Changes to a minibinder against a Rhodospirillales alpha/beta fold hydrolase

The target was an alpha/beta fold hydrolase from Rhodospirillales, possibly one domain of a larger protein. Its site comprised a strand, nearby loops and flanking helices, faced by two helices of a 67-residue minibinder. All structures and outcomes here were computed, and none was checked by experiment.

Target sequence: MQQDSRTIGLEELGGQGETLVLVHGLGGSTNTWFPQAQVLKRDFRIVAYDLAGSARSRAAGDISMARHVEDLLAVVHDTGSPRVHLAGHSMGTIVCQYFAAEHPELVASLALLGAFPEPPEAARNALRERAAKARAEGMRGIADAIVAGGTSDDTKTNQPAVLAFVRESLMAQPPEGYAANCEALAGAKAADLSRIACPTLVLNGDQDRTAPPDVGRAIVSAVRGAEFVLLPGCGHWPTVERAKQVNYALSLFYARLRKPQQAPGEGDAPAQPEAVPVPGFQP

Starting binder sequence: MTEKIEKIEELNEIRQSINDIVYKMIEKLKKEGDEKNKKKIKLLYRIQRIIEDIFDELVEEIREEEE

The two are predicted to dock like this:
């Protein structure tokens, strides 16, 4: 019997407790999340996987946004958790937005890094051209372009190891899989964000040319109670460009979800009418 | 632990307010399209770096507080 070619390479990145599933973006891998996993495994069981056509994924072939959502559903089921926390980066934020809109009962919280709901028309054409370039010339020129255009001025000046990581992340992509993912992203349309019902955090870099702050704020406006964090000095790779600041923002977000007042009746003192909203969290 | 979280959240609100102001200043200068603004924008990015370093140190001191 031939093995199922759609087997997802689920990777446990450590920890225990509630499950946090990490979804990388175009040109990424499970390694995109390594700085976050090192901190968050303190409080979560951390699960990641390589999207079809990316990095070390064996799930090549039929690559589409619908396929990516289908694969995420399989990963969530494989965790054995009835609900999971989701975090997405770049294209992975779109996968997570679709998933949270389609399966709100499975999502305990949503964190979107370098987030946008769909590419604008000009970016769709650029993505199709990039797909052709990947097939014709491989990944080197694309990697150099992403380093130049996708990272902040501060990253370029002060963080050469981050530049090397981003470059290697792109260089590690199979050209045909990367091209197919470019085409999938080029065709993506926004999910119905009004169906997202969980606590939601959006973090975008101020120098992100793919997902500018206004685009992240538009997601926040469409999702009830979502909040926005601006990452200064940060391009399109916040997990590595501003790893410390991202880790602090995520830790605070998750800590609010775990506060005792979310379990009313645990004290003998008279109940307060309602908890004071956490600053930065809007109803 | 809850007290530390509240202190860090208050500090982060201040940080986000400053970041928003600096971002708006930079975006305004970019929209003007004046070549003279390139040096000002570079200096504002340097200010962002210094401010972020200070806030990171303040957050770290709060995290390391006893009691």
């Amino acid at each position: 019997m031939q093995q199922d070619s759609r087997t997802i390479g689920l990777e446990e990145l450590g920890g225990q407790g509630e499950t946090l599933v990490l979804v990388h973006g175009l040109g990424g891998s499970t390694n995109t999340w390594f700085p976050q996993a090192q901190v968050l495994k303190r409080d979560f069981r951390i699960v990641a996987y390589d999207l079809a056509g990316s990095a070390r994924s064996r799930a090549a072939g039929d690559i589409s946004m619908a396929r990516h959502v289908e694969d995420l559903l399989a990963v969530v089921h494989d965790t054995g958790s009835p609900r999971v926390h989701l975090a997405g980066h770049s294209m992975g934020t779109i996968v997570c937005q679709y998933f949270a809109a389609e399966h709100p009962e499975l999502v305990a919280s949503l964190a979107l890094l370098g987030a946008f709901p769909e590419p604008p028309e000009a970016a769709r054409n650029a993505l199709r051209e990039r797909a052709a370039k990947a097939r014709a010339e491989g990944m080197r020129g694309i990697a150099d372009a992403i380093v130049a255009g996708g990272t902040s001025d501060d990253t370029k000046t002060n963080q050469p190891a981050v530049l090397a990581f981003v470059r290697e992340s792109l260089m590690a992509q199979p050209p045909e899989g990367y091209a197919a993912n470019c085409e999938a992203l080029a065709g993506a349309k926004a999910a119905d964000l009004s169906r997202i019902a969980c606590p939601t955090l959006v973090l975008n870099g101020d120098q992100d040319r793919t997902a500018p702050p206004d685009v992240g704020r538009a997601i926040v406006s469409a999702v009830r109670g979502a909040e926005f964090v601006l990452l200064p000095g940060c391009g399109h790779w916040p997990t590595v460009e501003r790893a410390k600041q991202v880790n602090y923002a995520l830790s605070l977000f998750y800590a609010r979800l775990r506060k005792p007042q979310q379990a009313p009746g645990e004290g003998d003192a008279p109940a307060q009418p309602e908890a004071v909203p956490v600053p930065g969290f809007q109803p | 632990m809850t007290e530390k979280i509240e202190k860090i959240e208050e500090l982060n609100e201040i940080r986000q307010s400053i970041n928003d102001i600096v971002y708006k200043m930079i975006e305004k200068l970019k929209k003007e399209g004046d070549e003279k603004n390139k040096k000002k924008i570079k200096l504002l990015y340097r200010i962002q770096r210094i401010i972020e370093d200070i806030f990171d140190e303040l957050v770290e001191e709060i995290r390391e507080e006893e009691e």

At the start, binder helix 1 ran from target L252 and R256, past V229 and L230, to P213 and R217. Helix 2 lay against target D154, D206, Q207, P232, K244, Q245 and Y248. Each step altered the running best and was compared with it.

Step 1. Changing E to D at position 13 left predicted binding unchanged. Neither acid on helix 1 made steady contact with the target, so shortening the side chain had little to disturb. The starting design remained the running best.

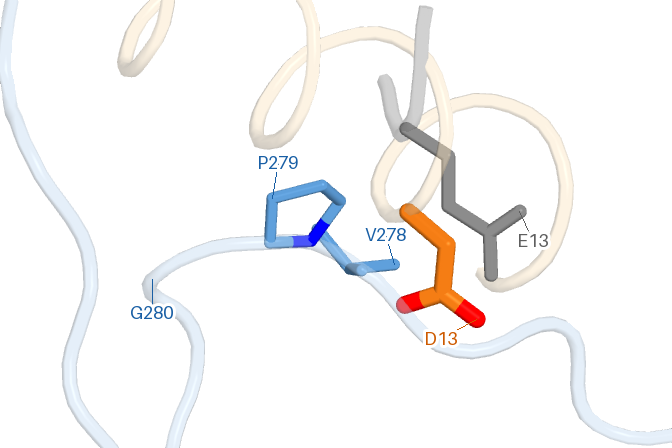
E to D at position 13 near target V278, P279 and G280, with the old side chain gray, the new one orange and target residues blue. Only one of the repeated predictions is pictured each time, with dashes for its possible hydrogen bonds; some don't hold up in repeat predictions, and the text doesn't count them.

Step 2. I to L at position 5 and R to Y at position 15, both on helix 1, were predicted to improve binding. Binder I5 had grazed target L252 and A255, whereas L5 packed against A255. Position 15 traded a faint contact with target Q245 for one with P232. The pose shifted, bringing binder I8 onto target Y248 and moving binder E52 from P232 into a hydrogen bond with Q245. Both changes were carried forward, their separate contributions unknown.

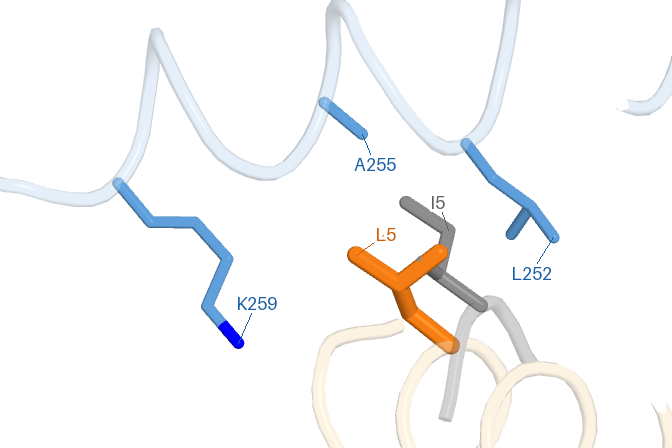
I to L at position 5, with target L252, A255 and K259.

Step 3. With Q to F at position 16, V to E at position 59 and R to Y at position 63, predicted affinity fell sharply. The variant had no reliable placement on the target and was discarded. Binder Q16 had hydrogen-bonded to the backbone of target L230, which a phenylalanine side chain cannot do. Binder V59 and R63 had rested on target Y248, so E59 may have brought charge to a nonpolar contact. No single change could be blamed.

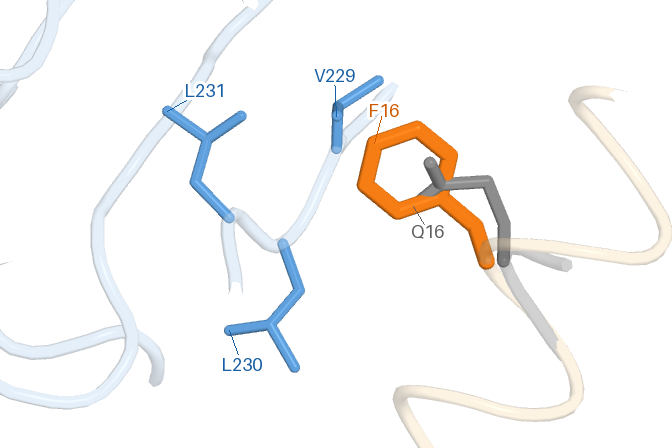
Q to F at position 16, laid onto the earlier design's pose, with target V229, L230 and L231.

Step 4. Y to V at position 23 and R to N at position 63 were predicted to impair binding severely. Binder Y23 had spanned target D206, P213 and L230, and R63 had leaned on Y248. The shorter replacements perhaps could not reach those partners, but no dependable pose emerged to show it. Neither was kept.

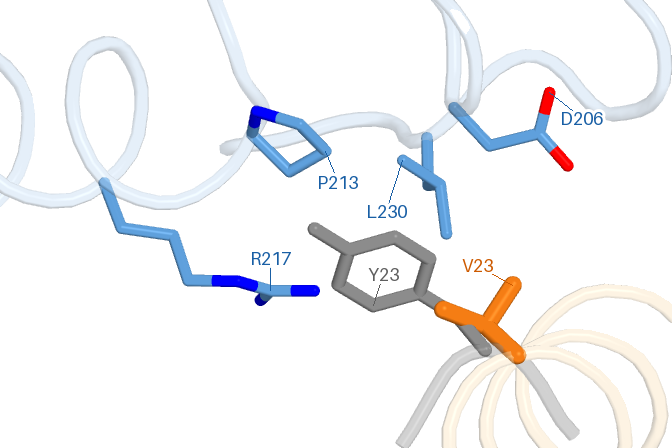
Y to V at position 23, with target D206, P213, R217 and L230.

Step 5. Combining Y to M at position 23, Q to Y at position 48 and E to L at position 52 reduced predicted binding. Binder M23 only brushed target L230, giving up the broad packing of the ring. On helix 2, Y48 still covered target P232, while L52 touched Q245 but could not hydrogen-bond to it. The binder moved, losing the contact of its N19 with P232 and the salt bridge from its D20 to target R217. The running best stood.

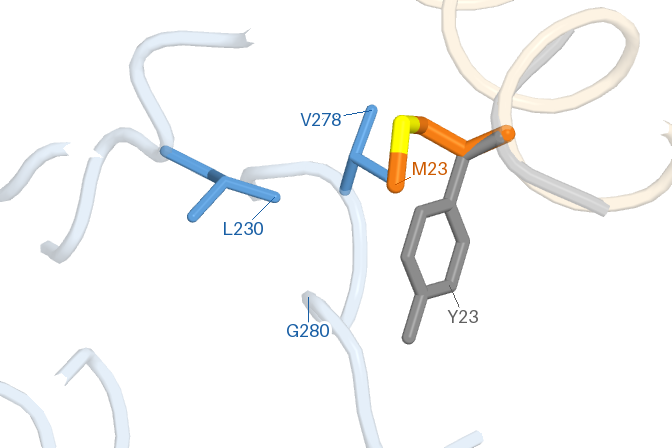
Y to M at position 23, with the old binder laid onto the new pose and target L230, V278 and G280 drawn.

Step 6. V to F at position 59 was predicted to stabilize the complex. Both residues packed against target Y248, but an aromatic ring plausibly offered that tyrosine a broader surface. The pose shifted, taking binder F55 off Y248 and bringing binder R49 near the like-charged target R242. This variant became the running best.

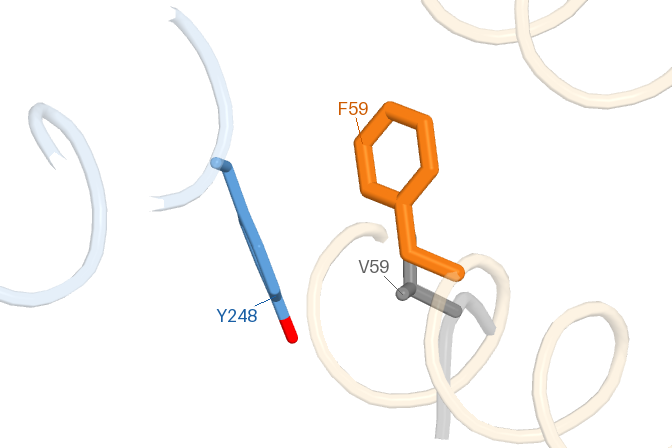
V to F at position 59, with target Y248.

Step 7. D to E at position 56 was predicted to be tolerated, with no clear gain. The longer acid on helix 2 kept the salt bridge to target K244, though it no longer packed against that lysine. Charge apparently mattered more than length here, and D56 stayed.

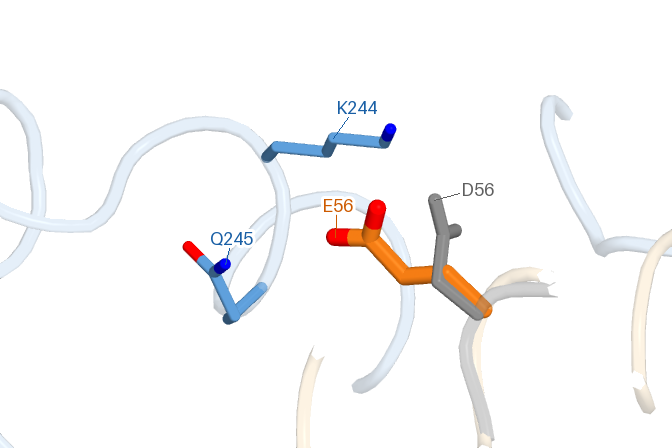
D to E at position 56, with the old binder laid onto the new pose and target K244 and Q245 drawn.

Step 8. Predicted affinity held level after L to I at position 5 and D to E at position 20. Binder I5 lost the marginal contacts of L5 with target L252 and A255. Binder E20 preserved the salt bridge to target R217 and added packing on L230, so either acid seemed to suit this spot. The pair was not adopted.

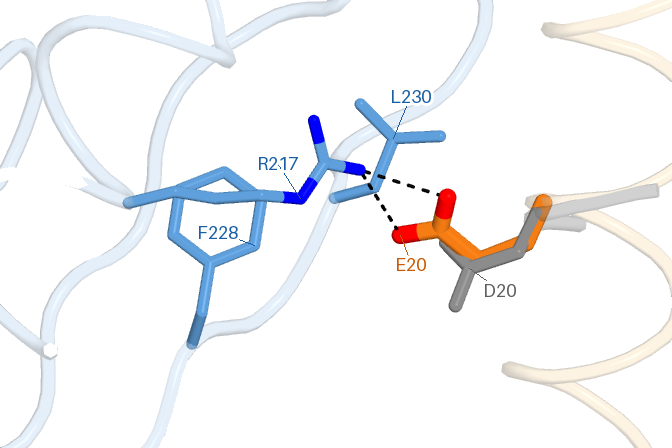
D to E at position 20, with target R217, F228 and L230.

Step 9. M to E at position 1 and R to W at position 49 were predicted to be highly damaging. The model could no longer place the binder with confidence. Binder M1 had no stable target contact, whereas R49 had formed a salt bridge with target D154. Replacing that charge with a bulky neutral ring was the likelier cause, though it was not tried alone. Both changes were dropped.

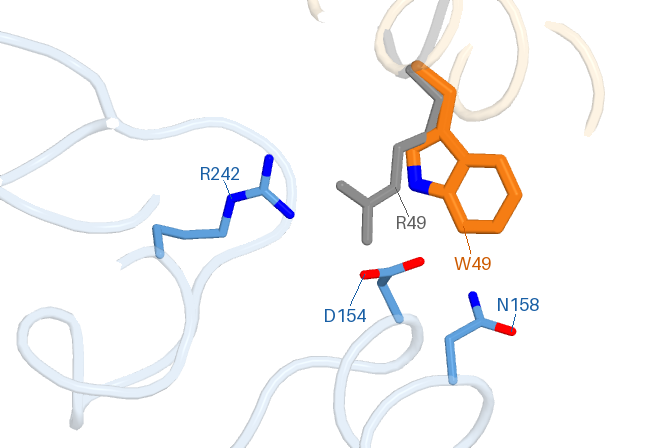
R to W at position 49, laid onto the earlier design's pose, with target D154, N158 and R242.

Step 10. R to M at position 63 made no real difference to predicted binding. The arginine's packing on target Y248 disappeared, while binder E60 gained a hydrogen bond to that tyrosine. R63 stayed, but it appeared dispensable, which pointed toward the other changes as causes in steps 3 and 4.

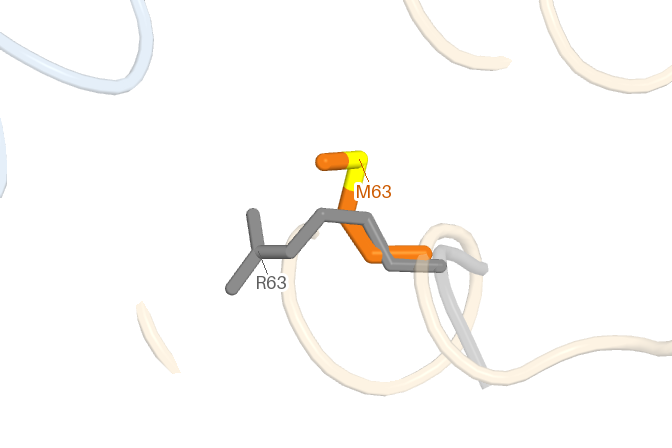
R to M at position 63, with the old binder laid onto the new pose and no target residue close enough to draw.

Step 11. E to A at position 9 and E to A at position 52 were predicted to destabilize the complex. Binder E9 had formed a salt bridge with target R256, and E52 had paired with R242 and hydrogen-bonded to Q245. The alanines made only glancing contacts. The pose also shifted, breaking the salt bridge between binder D56 and target K244, so the loss may have been partly indirect. The variant was set aside.

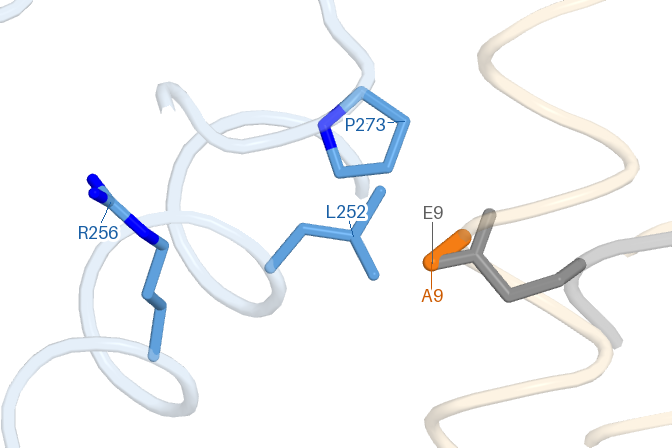
E to A at position 9, with target L252, R256 and P273.

Step 12. Predicted affinity rose with three changes on helix 2: Y to R at position 45, F to Y at position 55 and D to E at position 56. Binder Y45 had skimmed target D206 and Q207, whereas R45 formed a salt bridge with the former and packed on the latter. Y55 reached target Y248, which F55 had not steadily touched. E56 kept the K244 salt bridge, hydrogen-bonded to Q245 and joined binder E60 against Y248. Since E56 alone had been neutral, the gain probably needed at least one of the other changes. All three entered the running best.

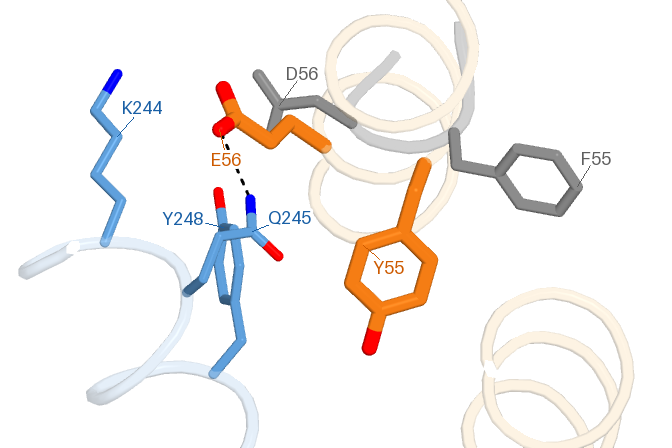
D to E at position 56 and F to Y at position 55, with target K244, Q245 and Y248.

Step 13. E to R at position 56 was predicted to impair binding. Binder R56 still packed on target Y248, but the hydrogen bond to Q245 was gone and a positive charge now faced K244. Attraction had presumably become repulsion, consistent with both acids serving here. E56 was retained.

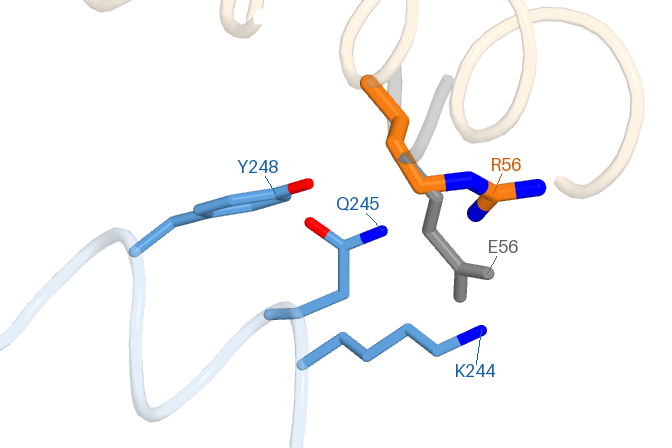
E to R at position 56, with target K244, Q245 and Y248.

Step 14. After E to V at position 9, N to S at position 19 and E to S at position 52, predicted binding was about the same. Binder position 9 touched target L252 and R256 only lightly, before and after. S19 loosened the packing on target P232, and S52 gave up the salt bridge to R242. Meanwhile binder Y15 settled against P232 and Q245, possibly compensating. The running best did not change.

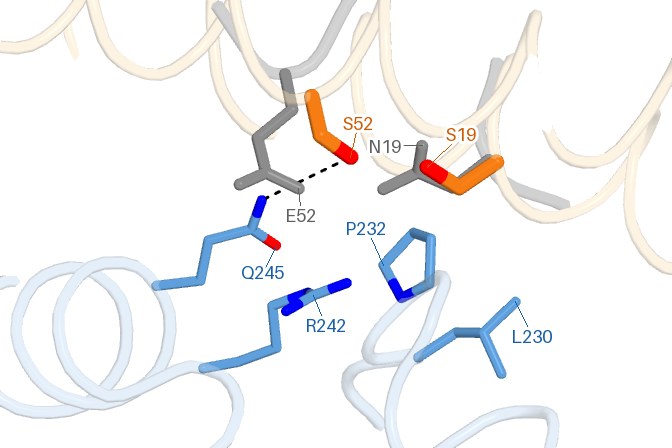
E to S at position 52 and N to S at position 19, with target L230, P232, R242 and Q245.

Step 15. E to S at position 52, on its own, was predicted to be advantageous. The serine lost the salt bridge to target R242 and made only faint contacts, but binder Y15 again packed on P232 and Q245, and binder E9 gained packing on L252. A small polar residue may have made room for the Y15 ring. The changes at positions 9 and 19 had evidently, between them, cancelled this benefit in step 14. S52 was carried forward.

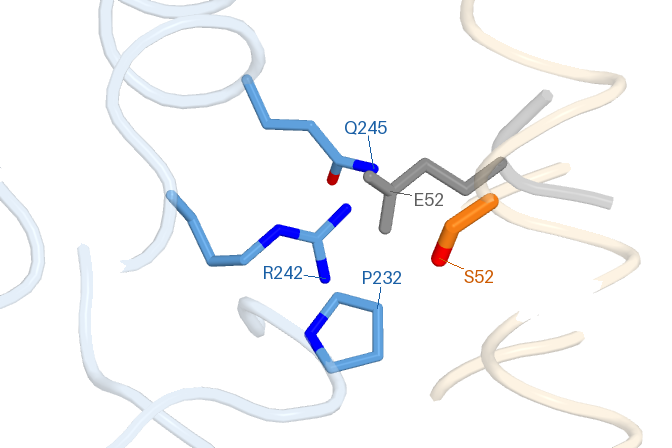
E to S at position 52, with target P232, R242 and Q245.

Step 16. Y to L at position 23 lowered predicted affinity. Binder L23 packed on the same target residues, D206, P213 and L230, so the contacts did not explain the drop. As the valine and methionine variants had also lost ground, the site may prefer tyrosine's flat ring or its hydroxyl. Y23 stayed.

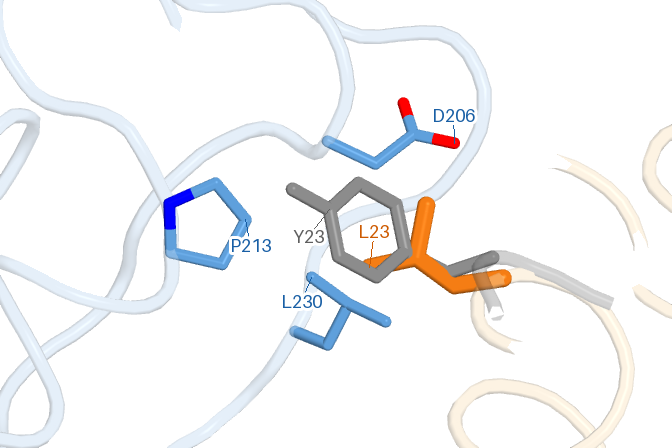
Y to L at position 23, with target D206, P213 and L230.

The best design overall came from step 15. It carried L5, Y15, R45, S52, Y55, E56 and F59, had a confidently modelled interface, and was predicted to bind far better than the start.

Final binder sequence: MTEKLEKIEELNEIYQSINDIVYKMIEKLKKEGDEKNKKKIKLLRRIQRIISDIYEELFEEIREEEE

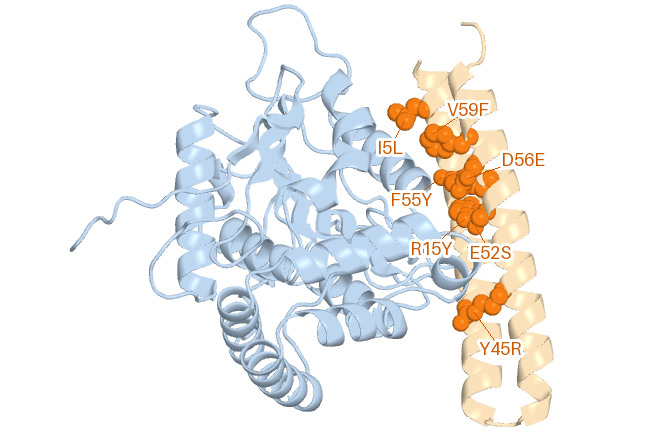
The whole final complex, with the target pale blue, the binder pale orange and side chains that differ from the start as orange spheres.

The predictions favored aromatic binder residues along the interface: Y23 against target D206, P213 and L230, F59 and Y55 against Y248, and Y15 over P232 and Q245, with a small serine at position 52. They also favored complementary charges, with acids at binder positions 20 and 56 facing target R217 and the K244 and R242 region, and arginines at 45 and 49 facing D206 and D154. In the final model, binder Q16 and N19 hydrogen-bonded to the L230 backbone, while L5 and I8 supplied nonpolar packing on L252. Positions 13 and 63 appeared more permissive. Single changes argued against a positive charge at 56 and leucine at 23. Less certainly, because they came in combinations, the predictions disfavored valine or methionine at 23, phenylalanine at 16, tryptophan at 49, an acid at 59 and paired alanines at 9 and 52.